User: The target is a bacterial DUF1203 domain-containing protein.

Target sequence: MSYKVVPIPSEIARGVRETMRAPQYQHPAFADVAKGYGPCRQCLKTFVRDADERILFTYNSFENLSPLPLPGPVFIHKNECRAYDGDGFPPDLVALPLLFEGFGRDSELLIREPVEKDAIDAQLARIFASAGVRYVNIRNAEAGCFVARVDRA

Starting minibinder: GSIIERIARKIVRALKKADPKPPNAVEYLFAQVQREREEHGLSPSEAAQLLAVVAYLFRKLHSEFDNF

Every structure and outcome here is a computed prediction, with no binding measured.

Does Q49F with R59M strengthen the binder's hold?

Expert: Yes, predicted binding strengthens, and this mutant becomes the baseline. In the binder's third helix, Gln49 touched the target's His27, while Phe49 also reaches Pro28 and Phe30. Arg59 paired with the target's Asp32 but sat near the like-charged Arg54, whereas Met59 lies against Leu56 and Phe75. Greater hydrophobic contact probably helps, though neither mutation can be credited alone.

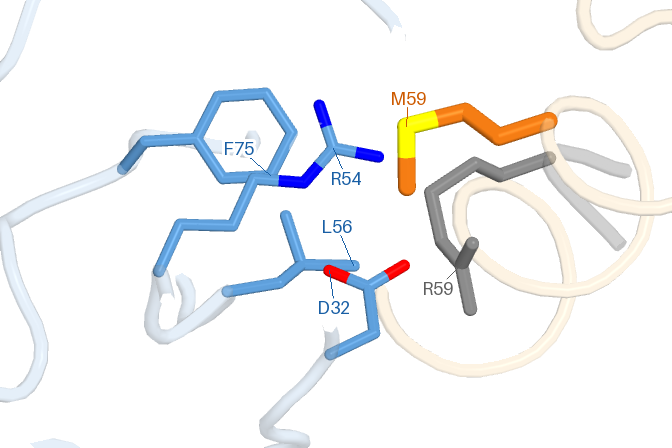
R59M, with the old side chain in gray, the new in orange, and target residues Asp32, Arg54, Leu56 and Phe75 in blue. These views use one predicted model apiece and draw its polar contacts as dashes; the text counts only contacts that most of the models share.

User: Would you keep S45H or drop it?

Expert: Either way; predicted binding hardly shifts, so the baseline stays. Like the serine, the binder's His45 hydrogen-bonds to the backbone of the target's Tyr25, although its packing moves from Tyr25 to His27.

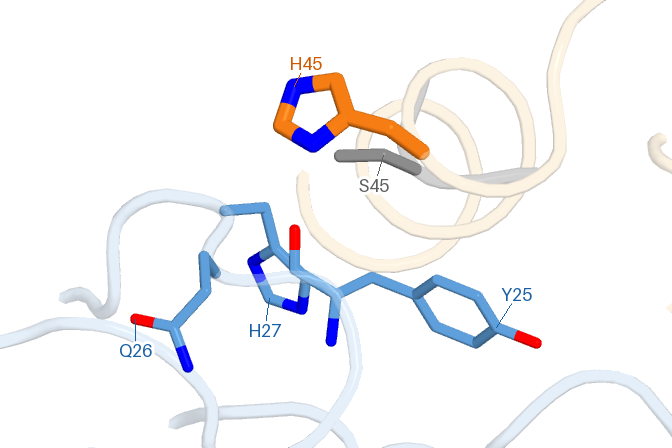
S45H beside target residues Tyr25, Gln26 and His27.

User: Is the mutant with A47P, V53H, D66I and F68Y a stronger binder?

Expert: No, it is predicted to be far weaker, with no reliable placement on the target. Proline could disrupt the third helix, and isoleucine cannot keep Asp66's salt bridge to the target's Arg54. Tyrosine adds a hydroxyl where the binder's Phe68 met the target's Pro73, Ala143 and Cys145. Any of these, or the loss of Val53 against the target's Phe30, could contribute.

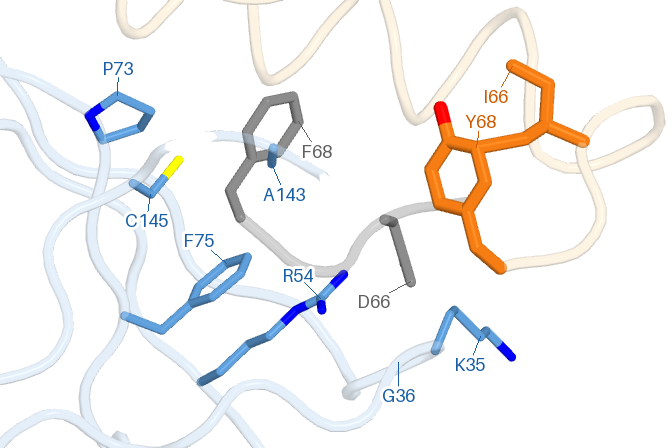
F68Y and D66I laid onto the baseline pose, near target residues Lys35, Arg54, Pro73, Phe75 and Cys145.

User: Does F49L weaken or strengthen the grip?

Expert: Neither; the modelled grip is essentially unchanged, and Phe49 stays. Leucine keeps the target's His27 but no longer reaches Pro28 or Phe30, and the binder's Ser45 loses its hydrogen bond to the target's Tyr25. The aromatic ring appears dispensable.

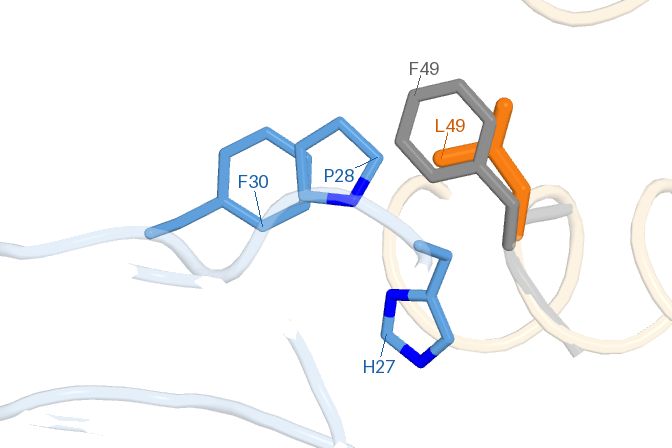
F49L beside target residues His27, Pro28 and Phe30.

User: Tell me plainly whether S45I with V53I helps or harms.

Expert: It harms predicted binding. The binder's Ile45 only grazes the target's Tyr25 and lacks serine's hydrogen bond, while Ile53 loses valine's contact with the target's Phe30. That bond also vanished with F49L at no evident cost, so poorer packing may matter too.

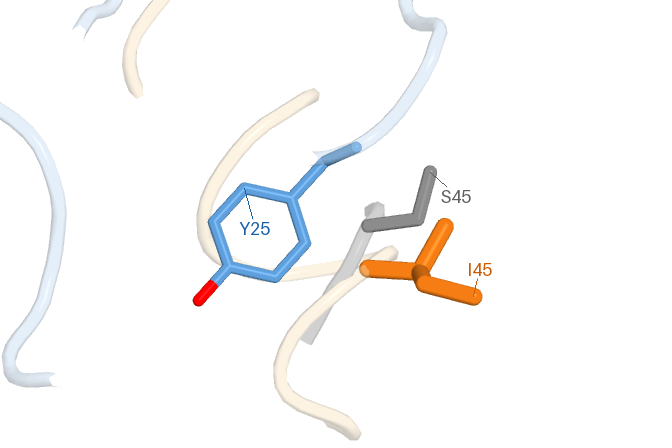
S45I beside the target's Tyr25.

User: Does A48K strengthen the hold?

Expert: No, predicted binding gets far weaker, and the binder has no dependable docking position. Its Ala48 nestled against the target's Tyr25 and Pro71, a spot probably too tight for a long, charged lysine.

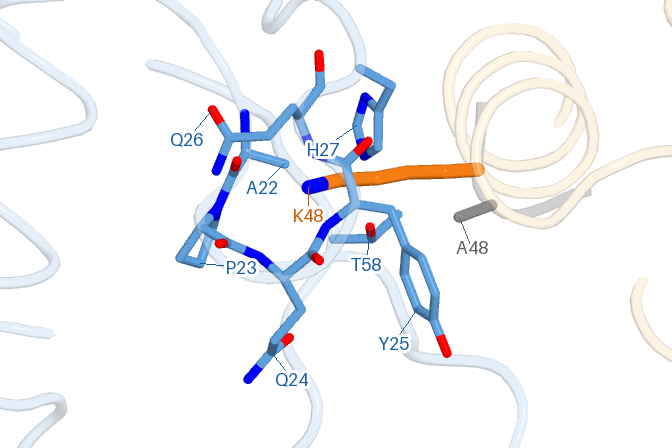
A48K laid onto the baseline pose, near target residues Gln24, Tyr25, His27 and Thr58.

User: Would you keep Y56G with N67H?

Expert: Drop it; predicted binding suffers badly, and the placement becomes uncertain. Glycine removes the ring that covered the target's Phe30 and Leu56, and may loosen the helix. Histidine replaces Asn67 in the binder's tail, which hydrogen-bonded to the backbone of the target's Tyr37. Their effects cannot be separated.

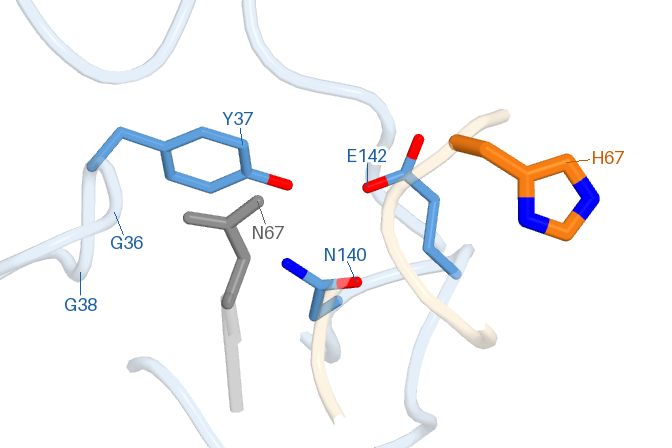
N67H laid onto the baseline pose, near target residues Gly36, Tyr37 and Asn140.

User: Is the mutant with A48I and N67H stronger?

Expert: No, it is predicted to be weaker, again without a trustworthy binding position. Isoleucine may crowd the target's Tyr25 and Pro71, where alanine fitted, but the histidine could equally disturb the tail's hold on the target's Tyr37.

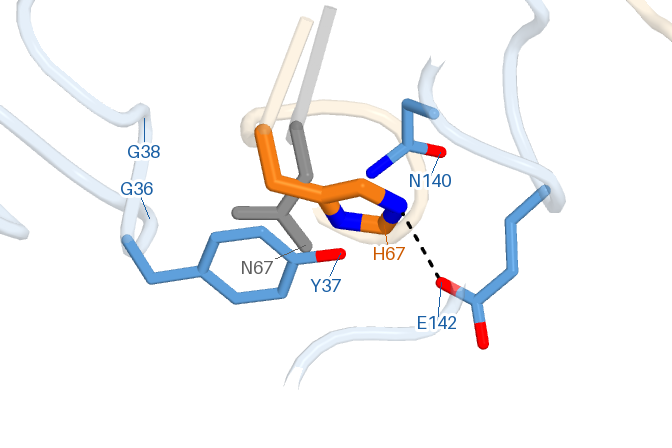
N67H near target residues Gly36, Tyr37 and Asn140.

User: What does M59Y do to the grip?

Expert: The predicted grip is about the same, so Met59 stays. Tyrosine keeps the target's Phe75 but leaves Leu56. The binder's Asn67 and Phe68 also lose hydrogen bonds to the target's Tyr37 and Arg41, and the contacts do not explain why that costs so little.

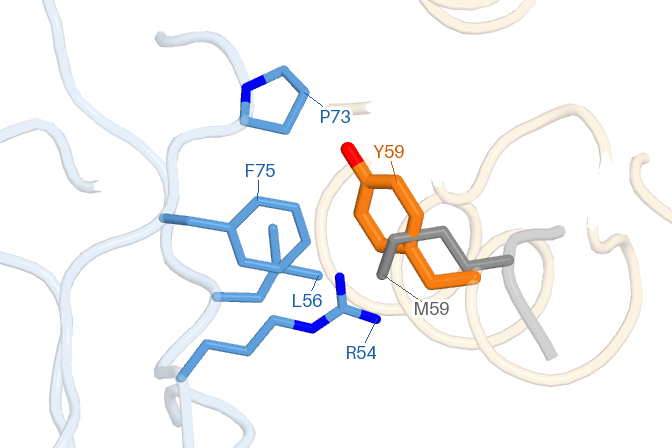
M59Y among target residues Arg54, Leu56, Pro73 and Phe75.

User: Does D66Q help or harm?

Expert: It helps predicted binding and becomes the baseline. In the binder's tail, Asp66 formed a salt bridge with the target's Arg54. Gln66 instead hydrogen-bonds to that arginine through both side chain and backbone, while still resting on the target's Lys35. The longer, neutral amide may allow better geometry than the charge pair did.

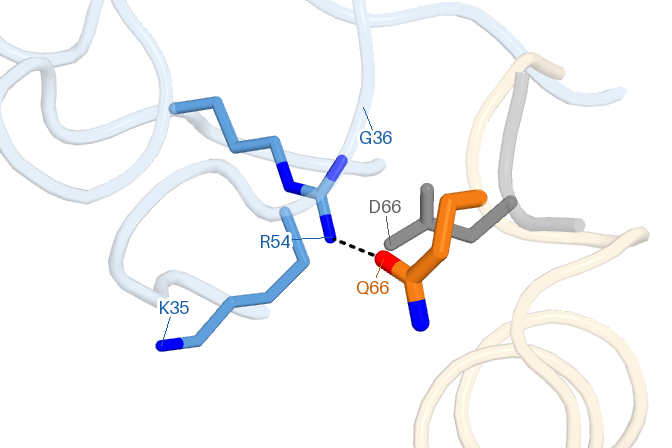
D66Q beside target residues Lys35, Gly36 and Arg54.

User: Do P20L, V26M, E27Q and F58L together strengthen the hold?

Expert: Yes, predicted binding strengthens, and all are carried into the baseline. The contacts do not show why. Binder positions 20, 27 and 58 make no lasting target contact before or after. In the second helix, Met26 keeps the target's Pro73 and Ala143, but loses Gly144, Cys145 and a backbone hydrogen bond to Ala143. An effect on the binder's own fold is possible.

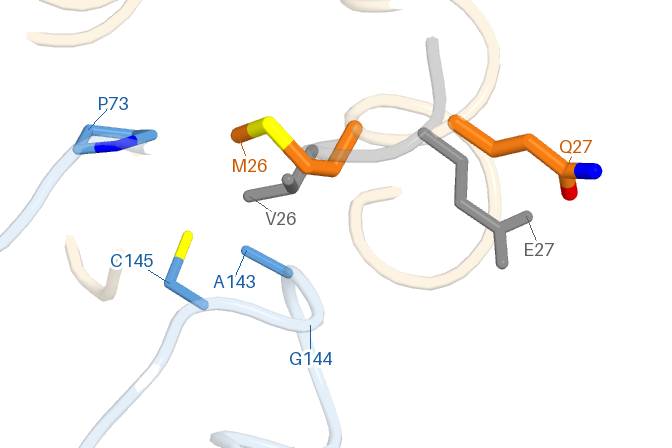
V26M and E27Q near target residues Pro73, Ala143, Gly144 and Cys145.

User: Would you keep the mutant with P22K, V53W, M59I and N67H?

Expert: Drop it; predicted binding suffers. The binder's Trp53 gains contact with the target's Phe30, but Lys22 loses proline's contact with Glu142, and Ile59 keeps Phe75 without reaching Arg54. His67 still touches the target's Tyr37, yet lacks the hydrogen bonds to Tyr37 and Asn140. The binder's Gln66 also loses its backbone bond to Arg54, so a looser tail is one plausible cause.

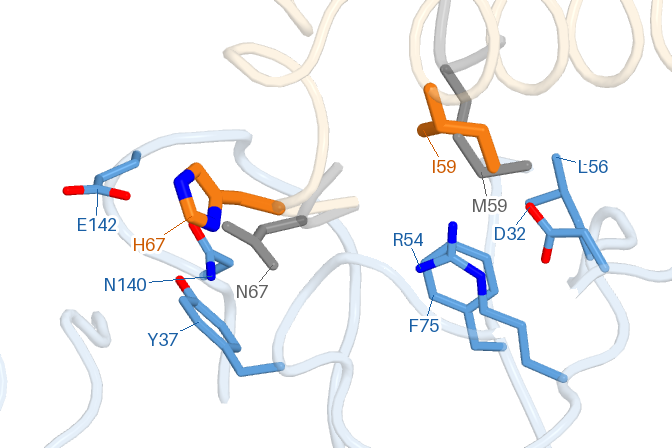
N67H and M59I near target residues Tyr37, Arg54, Phe75 and Asn140.

User: Is the mutant with V33P, P44D, S45T and K60Q stronger?

Expert: No, it is predicted to be weaker. Pro33 may distort the binder's second helix, and it only brushes the target's Leu70, which valine packed against. Asp44 and Thr45 still touch the target's Tyr25, but serine's hydrogen bond is gone. A new bond from Gln60 to the target's Asp32 apparently does not compensate.

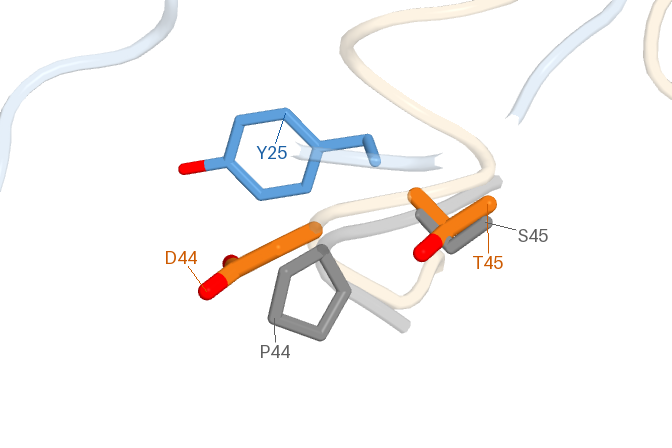
P44D and S45T beside the target's Tyr25.

User: Does A52T with A55V weaken or strengthen the grip?

Expert: Neither, in the predictions, so the alanines stay. The binder's Thr52 settles against the target's His27, Phe30 and Leu56, which alanine only skimmed, and Val55 adds Leu56 to its Pro73 contact. Meanwhile, the binder's Leu51 leaves the target's Gly72, and Asn67 loses its bond to Asn140. Gains and losses may cancel.

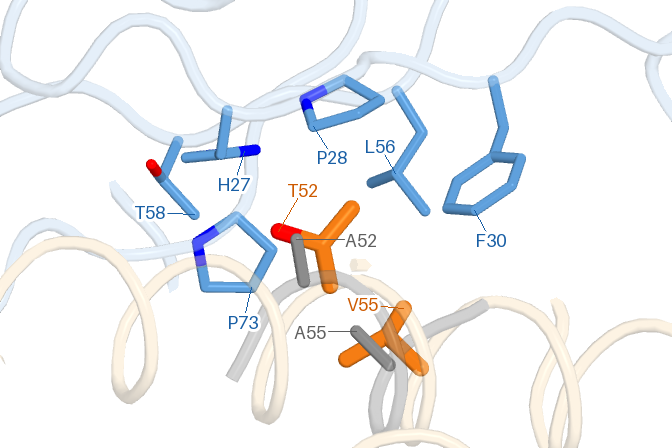
A52T and A55V among target residues His27, Phe30, Leu56 and Pro73.

User: Tell me plainly whether P23V, A48V, L51F and K60E together help or harm.

Expert: They harm predicted binding severely, though the contacts give no clear reason. The binder's Val23 makes a backbone hydrogen bond with the target's Glu142, Val48 adds contact with Thr58, and Phe51 trades Leu70 for Pro71. Glu60 loses lysine's faint contact with the target's Asp32. Crowding at 48 would fit the earlier mutants, but is not isolated here.

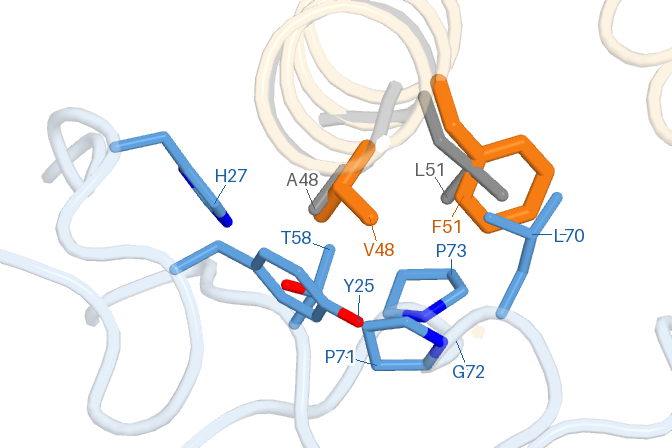
A48V and L51F among target residues Tyr25, Thr58, Leu70, Pro71 and Pro73.

User: Does L51K strengthen the hold?

Expert: No, predicted binding gets weaker. The binder's Leu51 lay across the target's Leu70, Gly72 and Pro73. Lysine keeps Leu70 and hydrogen-bonds to the backbone of Pro71, but leaves Gly72 and Pro73. The binder's Met26, Phe30 and Val33 also lose contacts with this stretch, suggesting that a charge fits poorly in this nonpolar cluster.

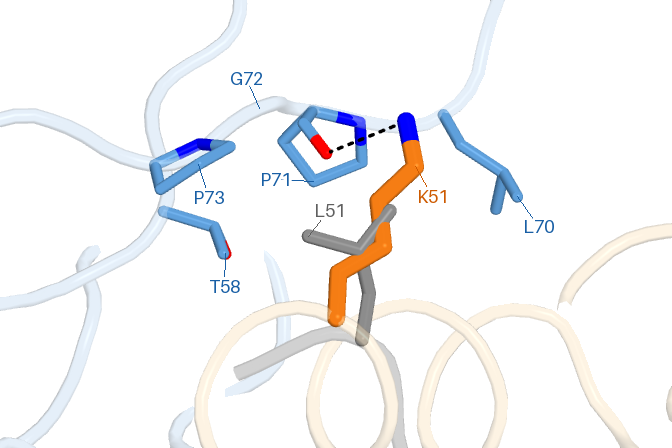
L51K beside target residues Leu70, Pro71, Gly72 and Pro73.

User: Would you keep N67Y?

Expert: Drop it; predicted binding suffers greatly. Tyrosine still touches the target's Tyr37, but the hydrogen bonds to Tyr37 and Asn140 disappear, as does the backbone bond from the binder's Gln66 to the target's Arg54. Histidine showed the same pattern, so a ring here probably upsets the tail's bonding as a whole.

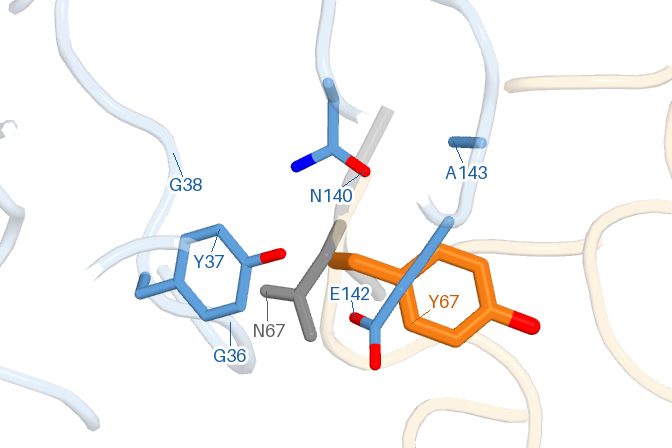
N67Y near target residues Gly36, Tyr37, Asn140 and Glu142.

User: Which design comes out best, and what does this target want?

Expert: The best carries P20L, V26M, E27Q, Q49F, F58L, R59M and D66Q. It is predicted to bind far better than the start, with a confidently modelled interface.

Final sequence: GSIIERIARKIVRALKKADLKPPNAMQYLFAQVQREREEHGLSPSEAAFLLAVVAYLLMKLHSEFQNF

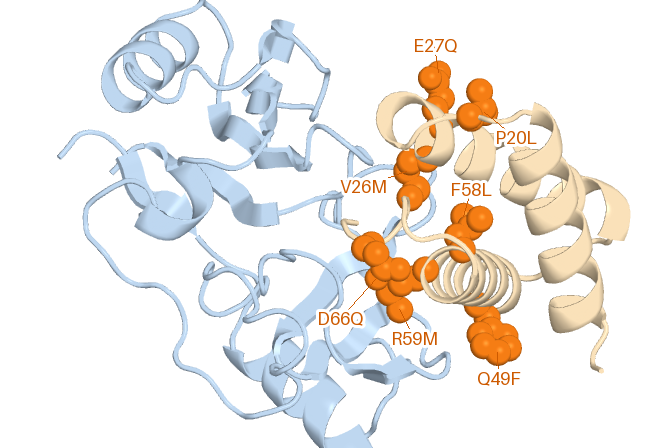
The final complex, with the target in pale blue, the binder in pale orange and the mutated side chains as orange spheres.

The predictions favor a largely nonpolar face on the binder's third helix. That means a small alanine at 48 against the target's Tyr25 and Pro71, and leucine at 51 across Leu70, Gly72 and Pro73. Binder position 49 accepts phenylalanine or leucine against His27, 59 accepts methionine or tyrosine against Phe75, and 45 accepts serine or histidine bonding to Tyr25. The binder's Tyr56, Met26, Phe30 and Val33 complete the packing, though none is tested alone.

In the tail, the predictions favor neutral amides: Gln66 for the target's Arg54, and Asn67 for Tyr37 and Asn140. The binder's Phe68 sits alongside, against the target's Pro73, Phe75 and Cys145.

They disfavor lysine at binder positions 48 and 51 and tyrosine at 67. Branched side chains at 48, histidine at 67, and new prolines or glycine within the helices also look risky, although these appear only alongside other mutations.